How does a small helical protein hold on to a surface that is both acidic and greasy? Carboxylates give up their water reluctantly unless they receive a charged or hydrogen-bonding partner, while the nonpolar groups between them favor being covered. The target here, a DUF4259 domain-containing protein from Blastopirellula, presents such a mixture to a 70-residue minibinder. Nothing here has been tested at the bench: the structures and all effects on binding come from computation.

Target sequence: MGTFGTGVFDNDGALDFVCEMVSQLTDKINTCFEDGSADLEEEGDAVLLPAVAVISLLAKNCHAAPPDLEVIYSWRERFLAIYDQQIDDLDPEPAYKAERRQVVEATFEDLVTLAKMFAEE

Starting binder sequence: SEARLRGKPPRERLRITLVDGMWRAKARIHLAKIALREAGGNSPKLHRLLRAAQERLAALQAEYARAFNQ

Folding the sequences together gives this model.
């Protein structure tokens, strides 16, 4: 068993555990897009976007490799399109709509930044 | 991981297995580099772990390309 240090996530077993969590979250995100659950009134806000954020936490804090950049870019493009198409149907306050869009963009950008770091080596 | 493979045709099971393996290798590379930075680069063990993970990633990427990038 390989060990890289004394931290909770510093050994092969812990890495396999967190990488499995990333693969499961990736499947969940992809399923949301495939079955229509990504709509904002469905699971887009409740599952898809939080799943992206949790992948970032696992990558940043637990050394789990995120998905490839092209996957993340595809997710961002597709979710922003859903957001822009559907947000007005929820009759949001104007400030909320603008601030929420910034949160969506930042959520994907955080994951993009982490994926670029992993891709460098 | 077995749940993610259940009911999948052989080609898709291969894809999932290779992608999962590449994820794990990338995580090991990343962690080895962090650990080497903290150790000041003076760990033959950590260099061995890094090299093994890099070789594993390269092998998996080559296998993926042969199977799916045709």
């Amino acid at each position: 068993m390989g060990t890289f240090g004394t931290g909770v996530f510093d050994n092969d077993g812990a890495l396999d555990f967190v990488c499995e969590m990333v693969s499961q979250l990736t499947d969940k995100i992809n399923t949301c897009f495939e079955d229509g659950s990504a709509d904002l009134e469905e699971e887009g806000d409740a599952v898809l976007l939080p799943a992206v954020a949790v992948i970032s936490l696992l990558a940043k804090n637990c050394h789990a490799a995120p998905p490839d950049l092209e996957v993340i870019y595809s997710w961002r493009e597709r979710f922003l399109a859903i957001y822009d198409q559907q947000i007005d149907d929820l009759d949001p306050e104007p400030a909320y709509k603008a601030e929420r869009r910034q949160v969506v963009e930042a959520t994907f950008e955080d994951l993009v930044t982490l994926a670029k770091m992993f891709a460098e080596e | 991981s077995e749940a993610r493979l259940r009911g999948k045709p052989p080609r898709e099971r291969l894809r999932i297995t290779l992608v999962d393996g590449m994820w794990r290798a990338k995580a090991r590379i990343h962690l080895a580099k962090i650990a080497l930075r903290e150790a000041g680069g003076n760990s033959p063990k950590l260099h061995r772990l890094l090299r093994a993970a890099q070789e594993r990633l390269a092998a998996l990427q080559a296998e993926y390309a042969r199977a799916f990038n045709q």

The binder's first helix supplies most of the interface. Its R24 and R28 face the target's acidic D12, D16 and E20, and its W23 lies against the target's V22, S23, T26, A65 and P67. The target's F4 is surrounded by side chains from both the first and second binder helices. Each round mutates the binder and compares the result with the parent, the best design so far.

Round 1 makes K45R, in the second helix, and is predicted to be neutral. Lysine only grazes the target's T3, whereas arginine forms a hydrogen bond to its backbone. A bond this peripheral may do little more than replace one to water. The parent is unchanged.

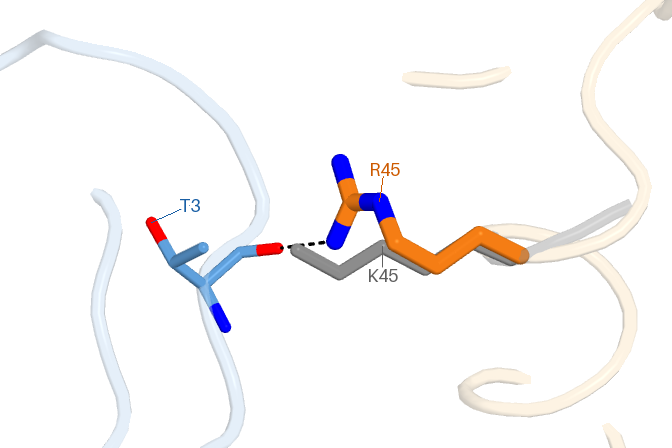
K45R beside the target's T3, with the old side chain in gray, the new one in orange and target residues in blue. Each close-up shows one of several predicted models, with close polar atoms joined by dashes; the discussion ignores those that don't recur across predictions.

Round 2 combines K26H and A32V in the first helix, and the pair is computed to be unfavorable. In the parent, K26 rests on the target's A65 and forms a salt bridge with D68, while A32 sits against F4. The mutant cannot be placed reliably on the target. Lost charge or crowding could be responsible, but the effects cannot be separated, and both mutations are dropped.

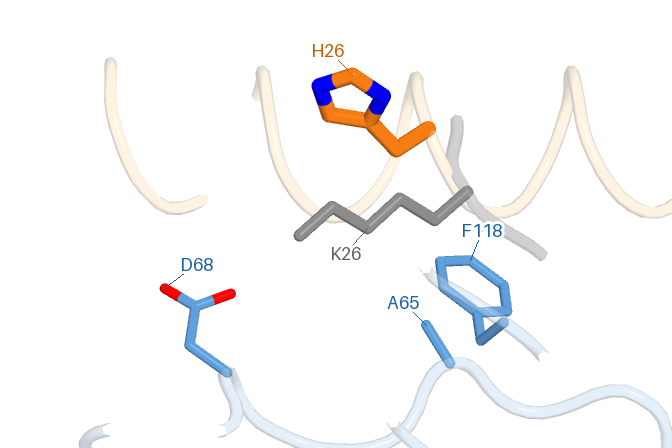
K26H with the target's A65, D68 and F118.

R24Y, in round 3, is predicted to be deleterious. Arginine forms salt bridges with the target's D16 and E20. Tyrosine keeps the contact with C19 and hydrogen-bonds to E20, but has no charge to offer these acids, a plausible reason for the loss. Neighboring contacts also shift, and R24 stays.

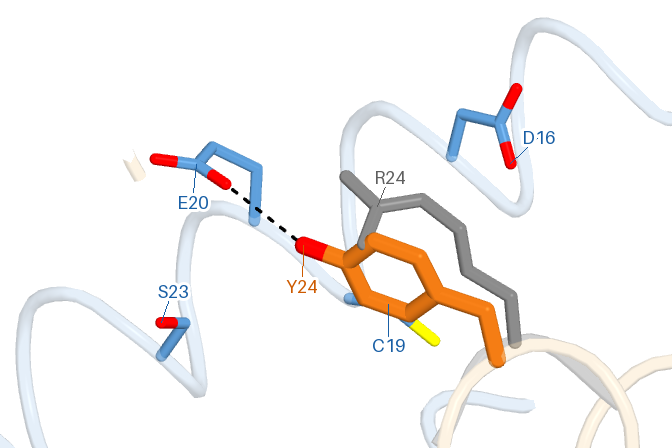
R24Y with the target's D16, C19, E20 and S23.

In round 4, R28F together with K45Q is computed to be strongly unfavorable. The parent's R28 lies against the target's F4 and pairs with D12 and D16, while K45 hardly engages. No trustworthy complex emerges for the mutant. Placing a bare aromatic ring beside aspartates is the likelier problem, though this round does not isolate it. Neither mutation is kept.

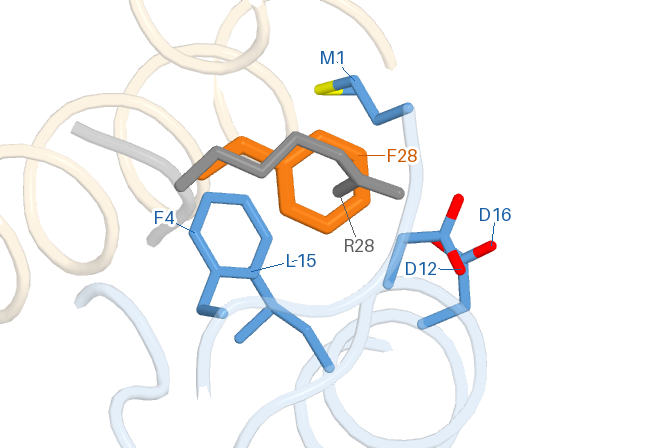
R28F with the target's M1, F4, D12, L15 and D16.

Round 5 introduces A35K, which is predicted to be beneficial. Alanine, in the first helix, reaches only the target's F4. Lysine keeps that contact and extends to a salt bridge with D10. It probably suits the spot because its hydrocarbon stem can lie along a ring while its charged tip meets an acid. This design becomes the parent.

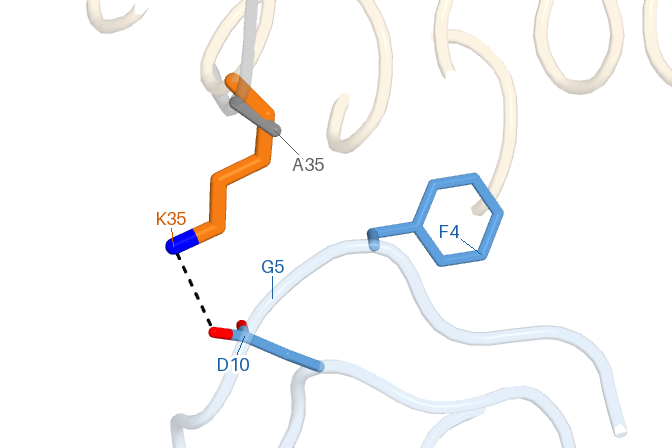
A35K with the target's F4, G5 and D10.

For R28H in round 6, the computed effect is unfavorable. Histidine touches the target's F4 and L15 and hydrogen-bonds to D12, but arginine's salt bridges to D12 and D16 disappear. A shorter, mostly uncharged side chain seems a poor substitute, even with a new salt bridge elsewhere between binder R37 and target E121. The parent stands.

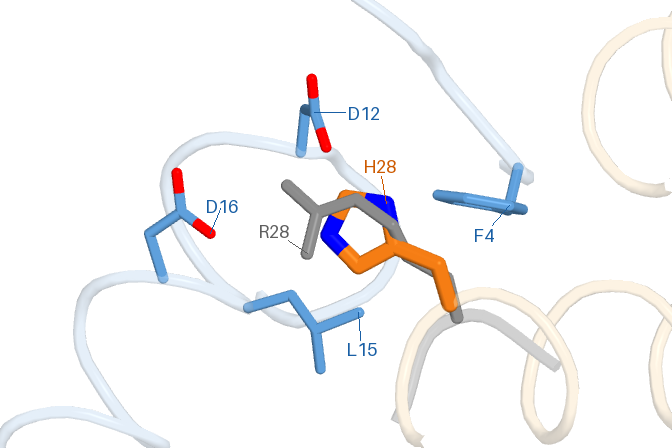
R28H with the target's F4, D12, L15 and D16.

Round 7 tries R28M, and the mutation is predicted to be deleterious. Methionine is long and flexible like arginine, and it contacts the target's F4, D12 and L15. It cannot pair with the aspartates, however, which suggests that filling the space is not enough. Arginine is retained.

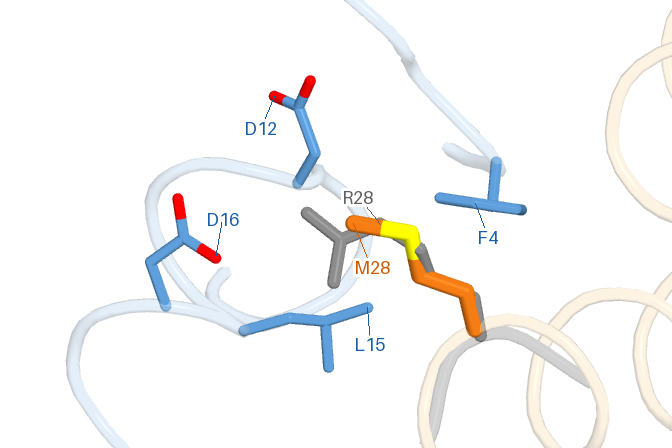
R28M with the target's F4, D12, L15 and D16.

K45Y, in round 8, is computed to be neutral. Where lysine scarcely meets the target's T3, tyrosine hydrogen-bonds to its backbone, as arginine does in round 1. The position appears tolerant of quite different side chains, and the parent remains the A35K design.

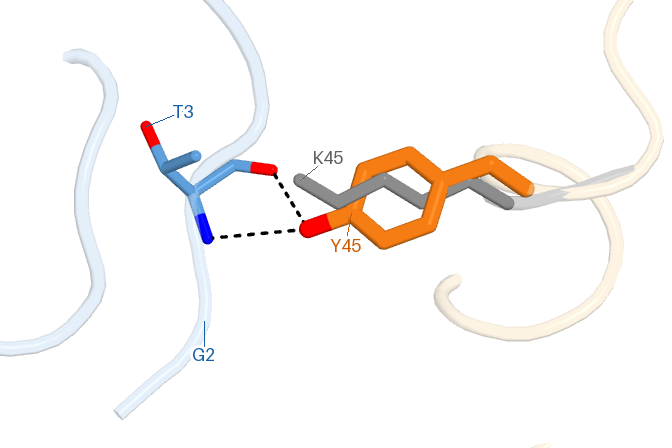
K45Y with the target's G2 and T3.

Round 9 makes A27S, with no appreciable change predicted. This first-helix alanine only brushes the target's C19, H63, A65 and F118. Serine adds hydrogen bonds to the backbone of H63 and A65, but their value may be offset by the cost of stripping water from its hydroxyl. It is not adopted.

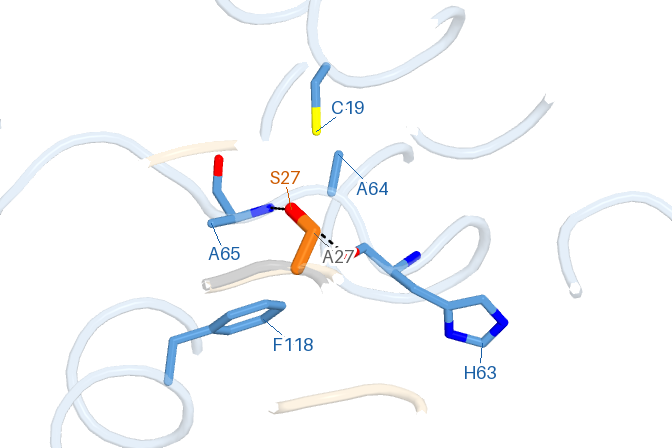
A27S with the target's C19, H63, A64, A65 and F118.

In round 10, L31M is computed to be unfavorable. Leucine and methionine both contact the target's F4, D10, L15 and H63, so the local partners do not explain the result. Farther along the helix, binder W23 loses its packing against target P66, and binder R24 against target C19, perhaps reflecting a small shift in seating. L31 stays.

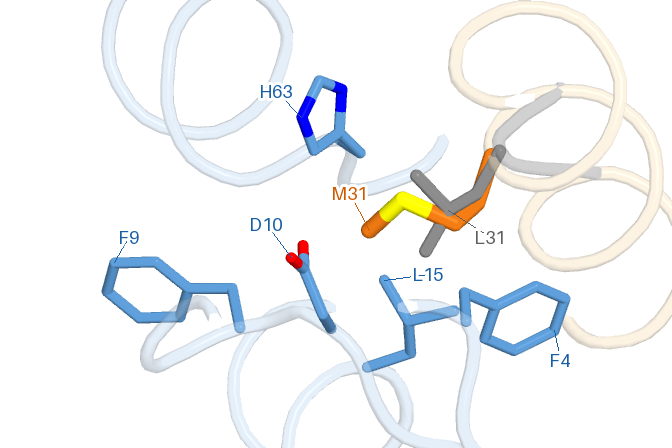
L31M with the target's F4, F9, D10, L15 and H63.

The K35V mutation of round 11 is predicted to be deleterious. Valine gives up lysine's salt bridge to the target's D10 and makes only glancing contact with F4. Together with round 5, this suggests that the position rewards reach and positive charge, and lysine is kept.

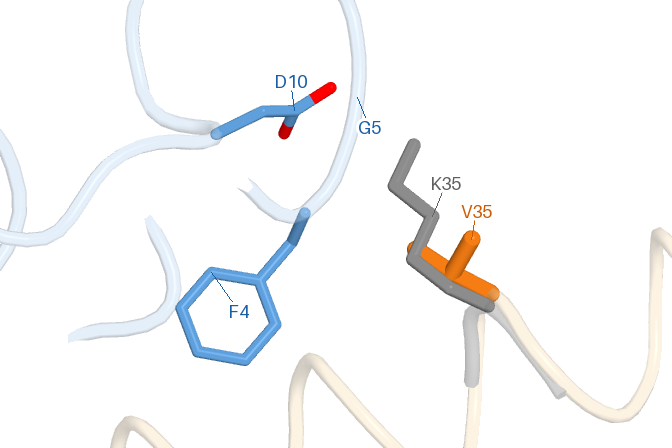
K35V with the target's F4, G5 and D10.

Round 12 pairs S1D with A27T, a combination computed to be unfavorable. At the binder's N-terminus, aspartate preserves serine's backbone hydrogen bond to the target's E20 but brings a negative charge close to that glutamate. Threonine, unlike the loosely fitting alanine, nestles against the target's L15, C19, H63 and A64 and hydrogen-bonds to the A65 backbone. Repulsion is a reasonable suspect, but the result belongs to the pair, and neither mutation is carried forward.

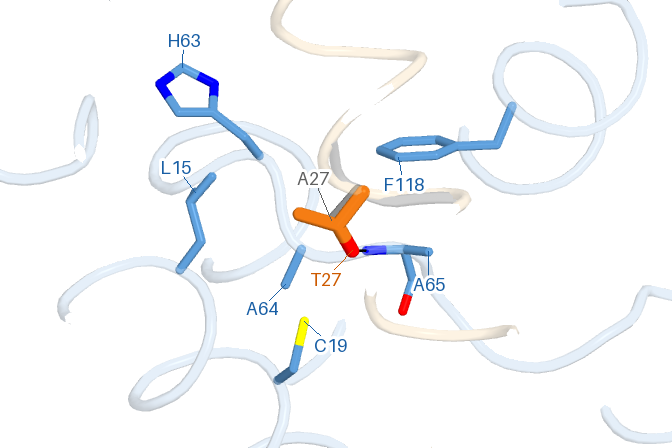
A27T with the target's L15, C19, H63, A64, A65 and F118.

Round 13 brings R28Y, predicted to be deleterious. Tyrosine covers the target's F4, D12 and L15 and hydrogen-bonds to D16, yet the salt bridges are again missing. Histidine, methionine and tyrosine each reach L15 and each fall short of arginine, so charge is the simplest explanation. The parent keeps R28.

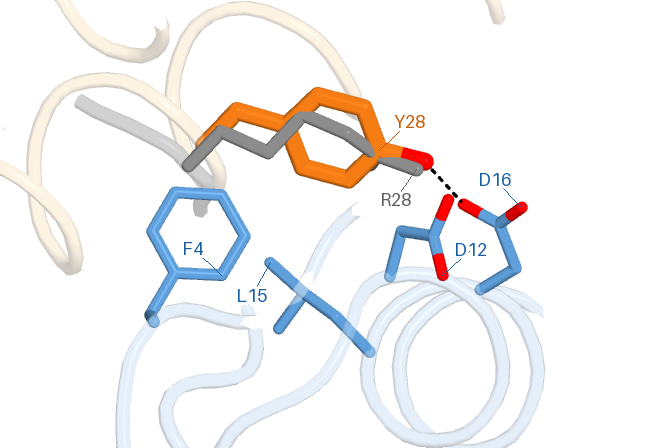
R28Y with the target's F4, D12, L15 and D16.

With L49K in round 14, the prediction is neutral. This second-helix leucine rests against the target's F4. Lysine does too, while also touching T3 and forming a salt bridge with D12. The new pairing may be worth little because binder R28 already engages that aspartate. Leucine remains.

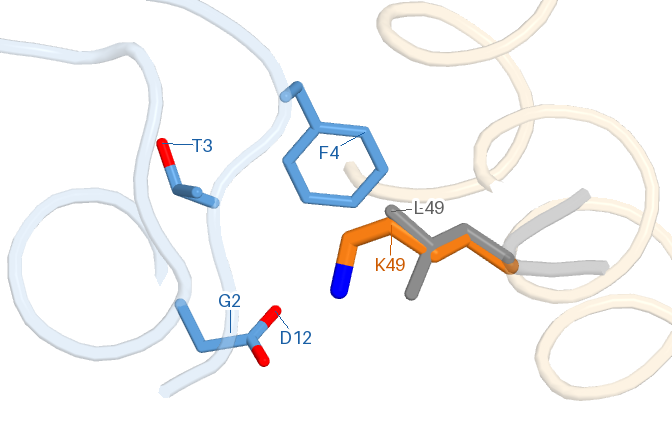
L49K with the target's G2, T3, F4 and D12.

Round 15 combines L31V and K35R and is computed to be neutral overall. The smaller valine keeps leucine's contacts with the target's F4 and H63 but loses D10 and L15. Arginine, like lysine, touches F4 and pairs with D10. Both mutations may be tolerated, or one may offset the other, and the parent is unchanged.

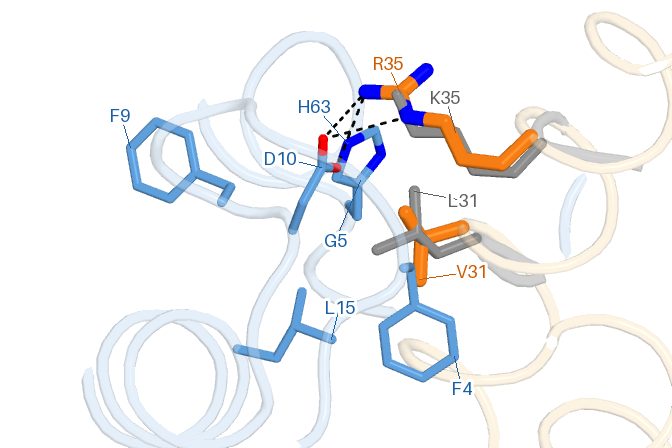
L31V and K35R with the target's F4, G5, F9, D10, L15 and H63.

In round 16, W23R with K45Y is predicted to be beneficial. Tryptophan spreads across the target's V22, S23, T26, A65, P66 and P67, hydrogen-bonding to the P66 backbone. Arginine instead lies along C19, V22 and A65 and hydrogen-bonds to S23 and the A65 backbone. Tyrosine again supplies the bond to the target's T3 backbone that lysine lacks, and elsewhere binder R4 gains a salt bridge to target E20. Because K45Y alone is neutral on this same parent, W23R probably drives the gain, although the mutations could cooperate. Its polar tip and positive charge may suit this acidic target better than a broad ring does. Both enter the new parent.

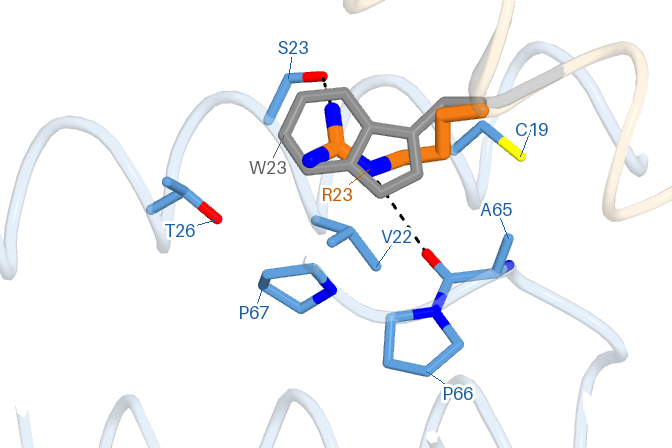
W23R with the target's C19, V22, S23, T26, A65, P66 and P67.

Round 17 makes A27T by itself, and it is computed to be favorable. Threonine replaces alanine's faint contacts with a close fit against the target's L15, C19, H63 and A64, plus a hydrogen bond to the A65 backbone. Serine also bonds to that backbone without a gain, so threonine's extra methyl group probably matters. The improvement comes even though binder R24 loses its salt bridge to target D16. It also casts suspicion on S1D in round 12, with the caveat that the parents differ. A27T is kept.

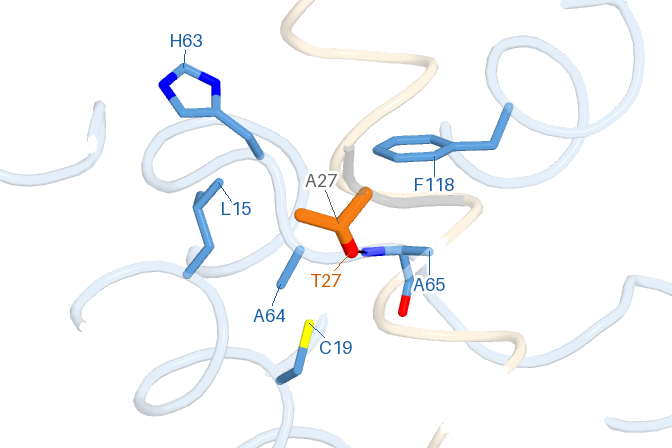
A27T with the target's L15, C19, H63, A64, A65 and F118.

The best design overall carries W23R, A27T, A35K and K45Y. It is predicted to be far more favorable than the starting binder, and its interface is modelled with confidence.

Final binder sequence: SEARLRGKPPRERLRITLVDGMRRAKTRIHLAKIKLREAGGNSPYLHRLLRAAQERLAALQAEYARAFNQ

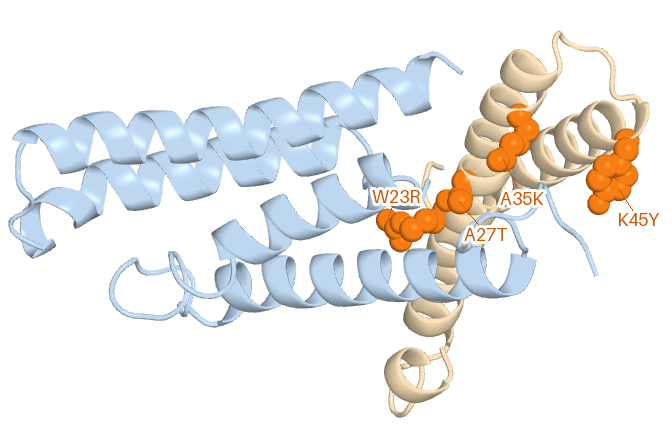
The whole final complex, with the target in pale blue, the binder in pale orange and the side chains that differ from the start as orange spheres.

For this target, the predictions favor a helix that offers positive charge to the acids while covering the nonpolar groups beside them. Binder position 28 calls for arginine, facing the target's D12 and D16, and position 35 for a long basic side chain that passes F4 to reach D10. Position 27 favors threonine, which combines a snug fit with a backbone hydrogen bond, and position 23 appears to favor arginine. Arginine is also preferred to tyrosine at 24, although its salt bridges do not persist in the final model. Binder L31, A32, L46 and L49 supply nonpolar cover for the target's F4, while position 45 is permissive.

The predictions argue against uncharged replacements at binder positions 24, 28 and 35, against methionine at 31 and, more tentatively, against added negative charge near the target's E20. They also show that an extra hydrogen bond or salt bridge, as at binder positions 45 and 49, need not make a better design.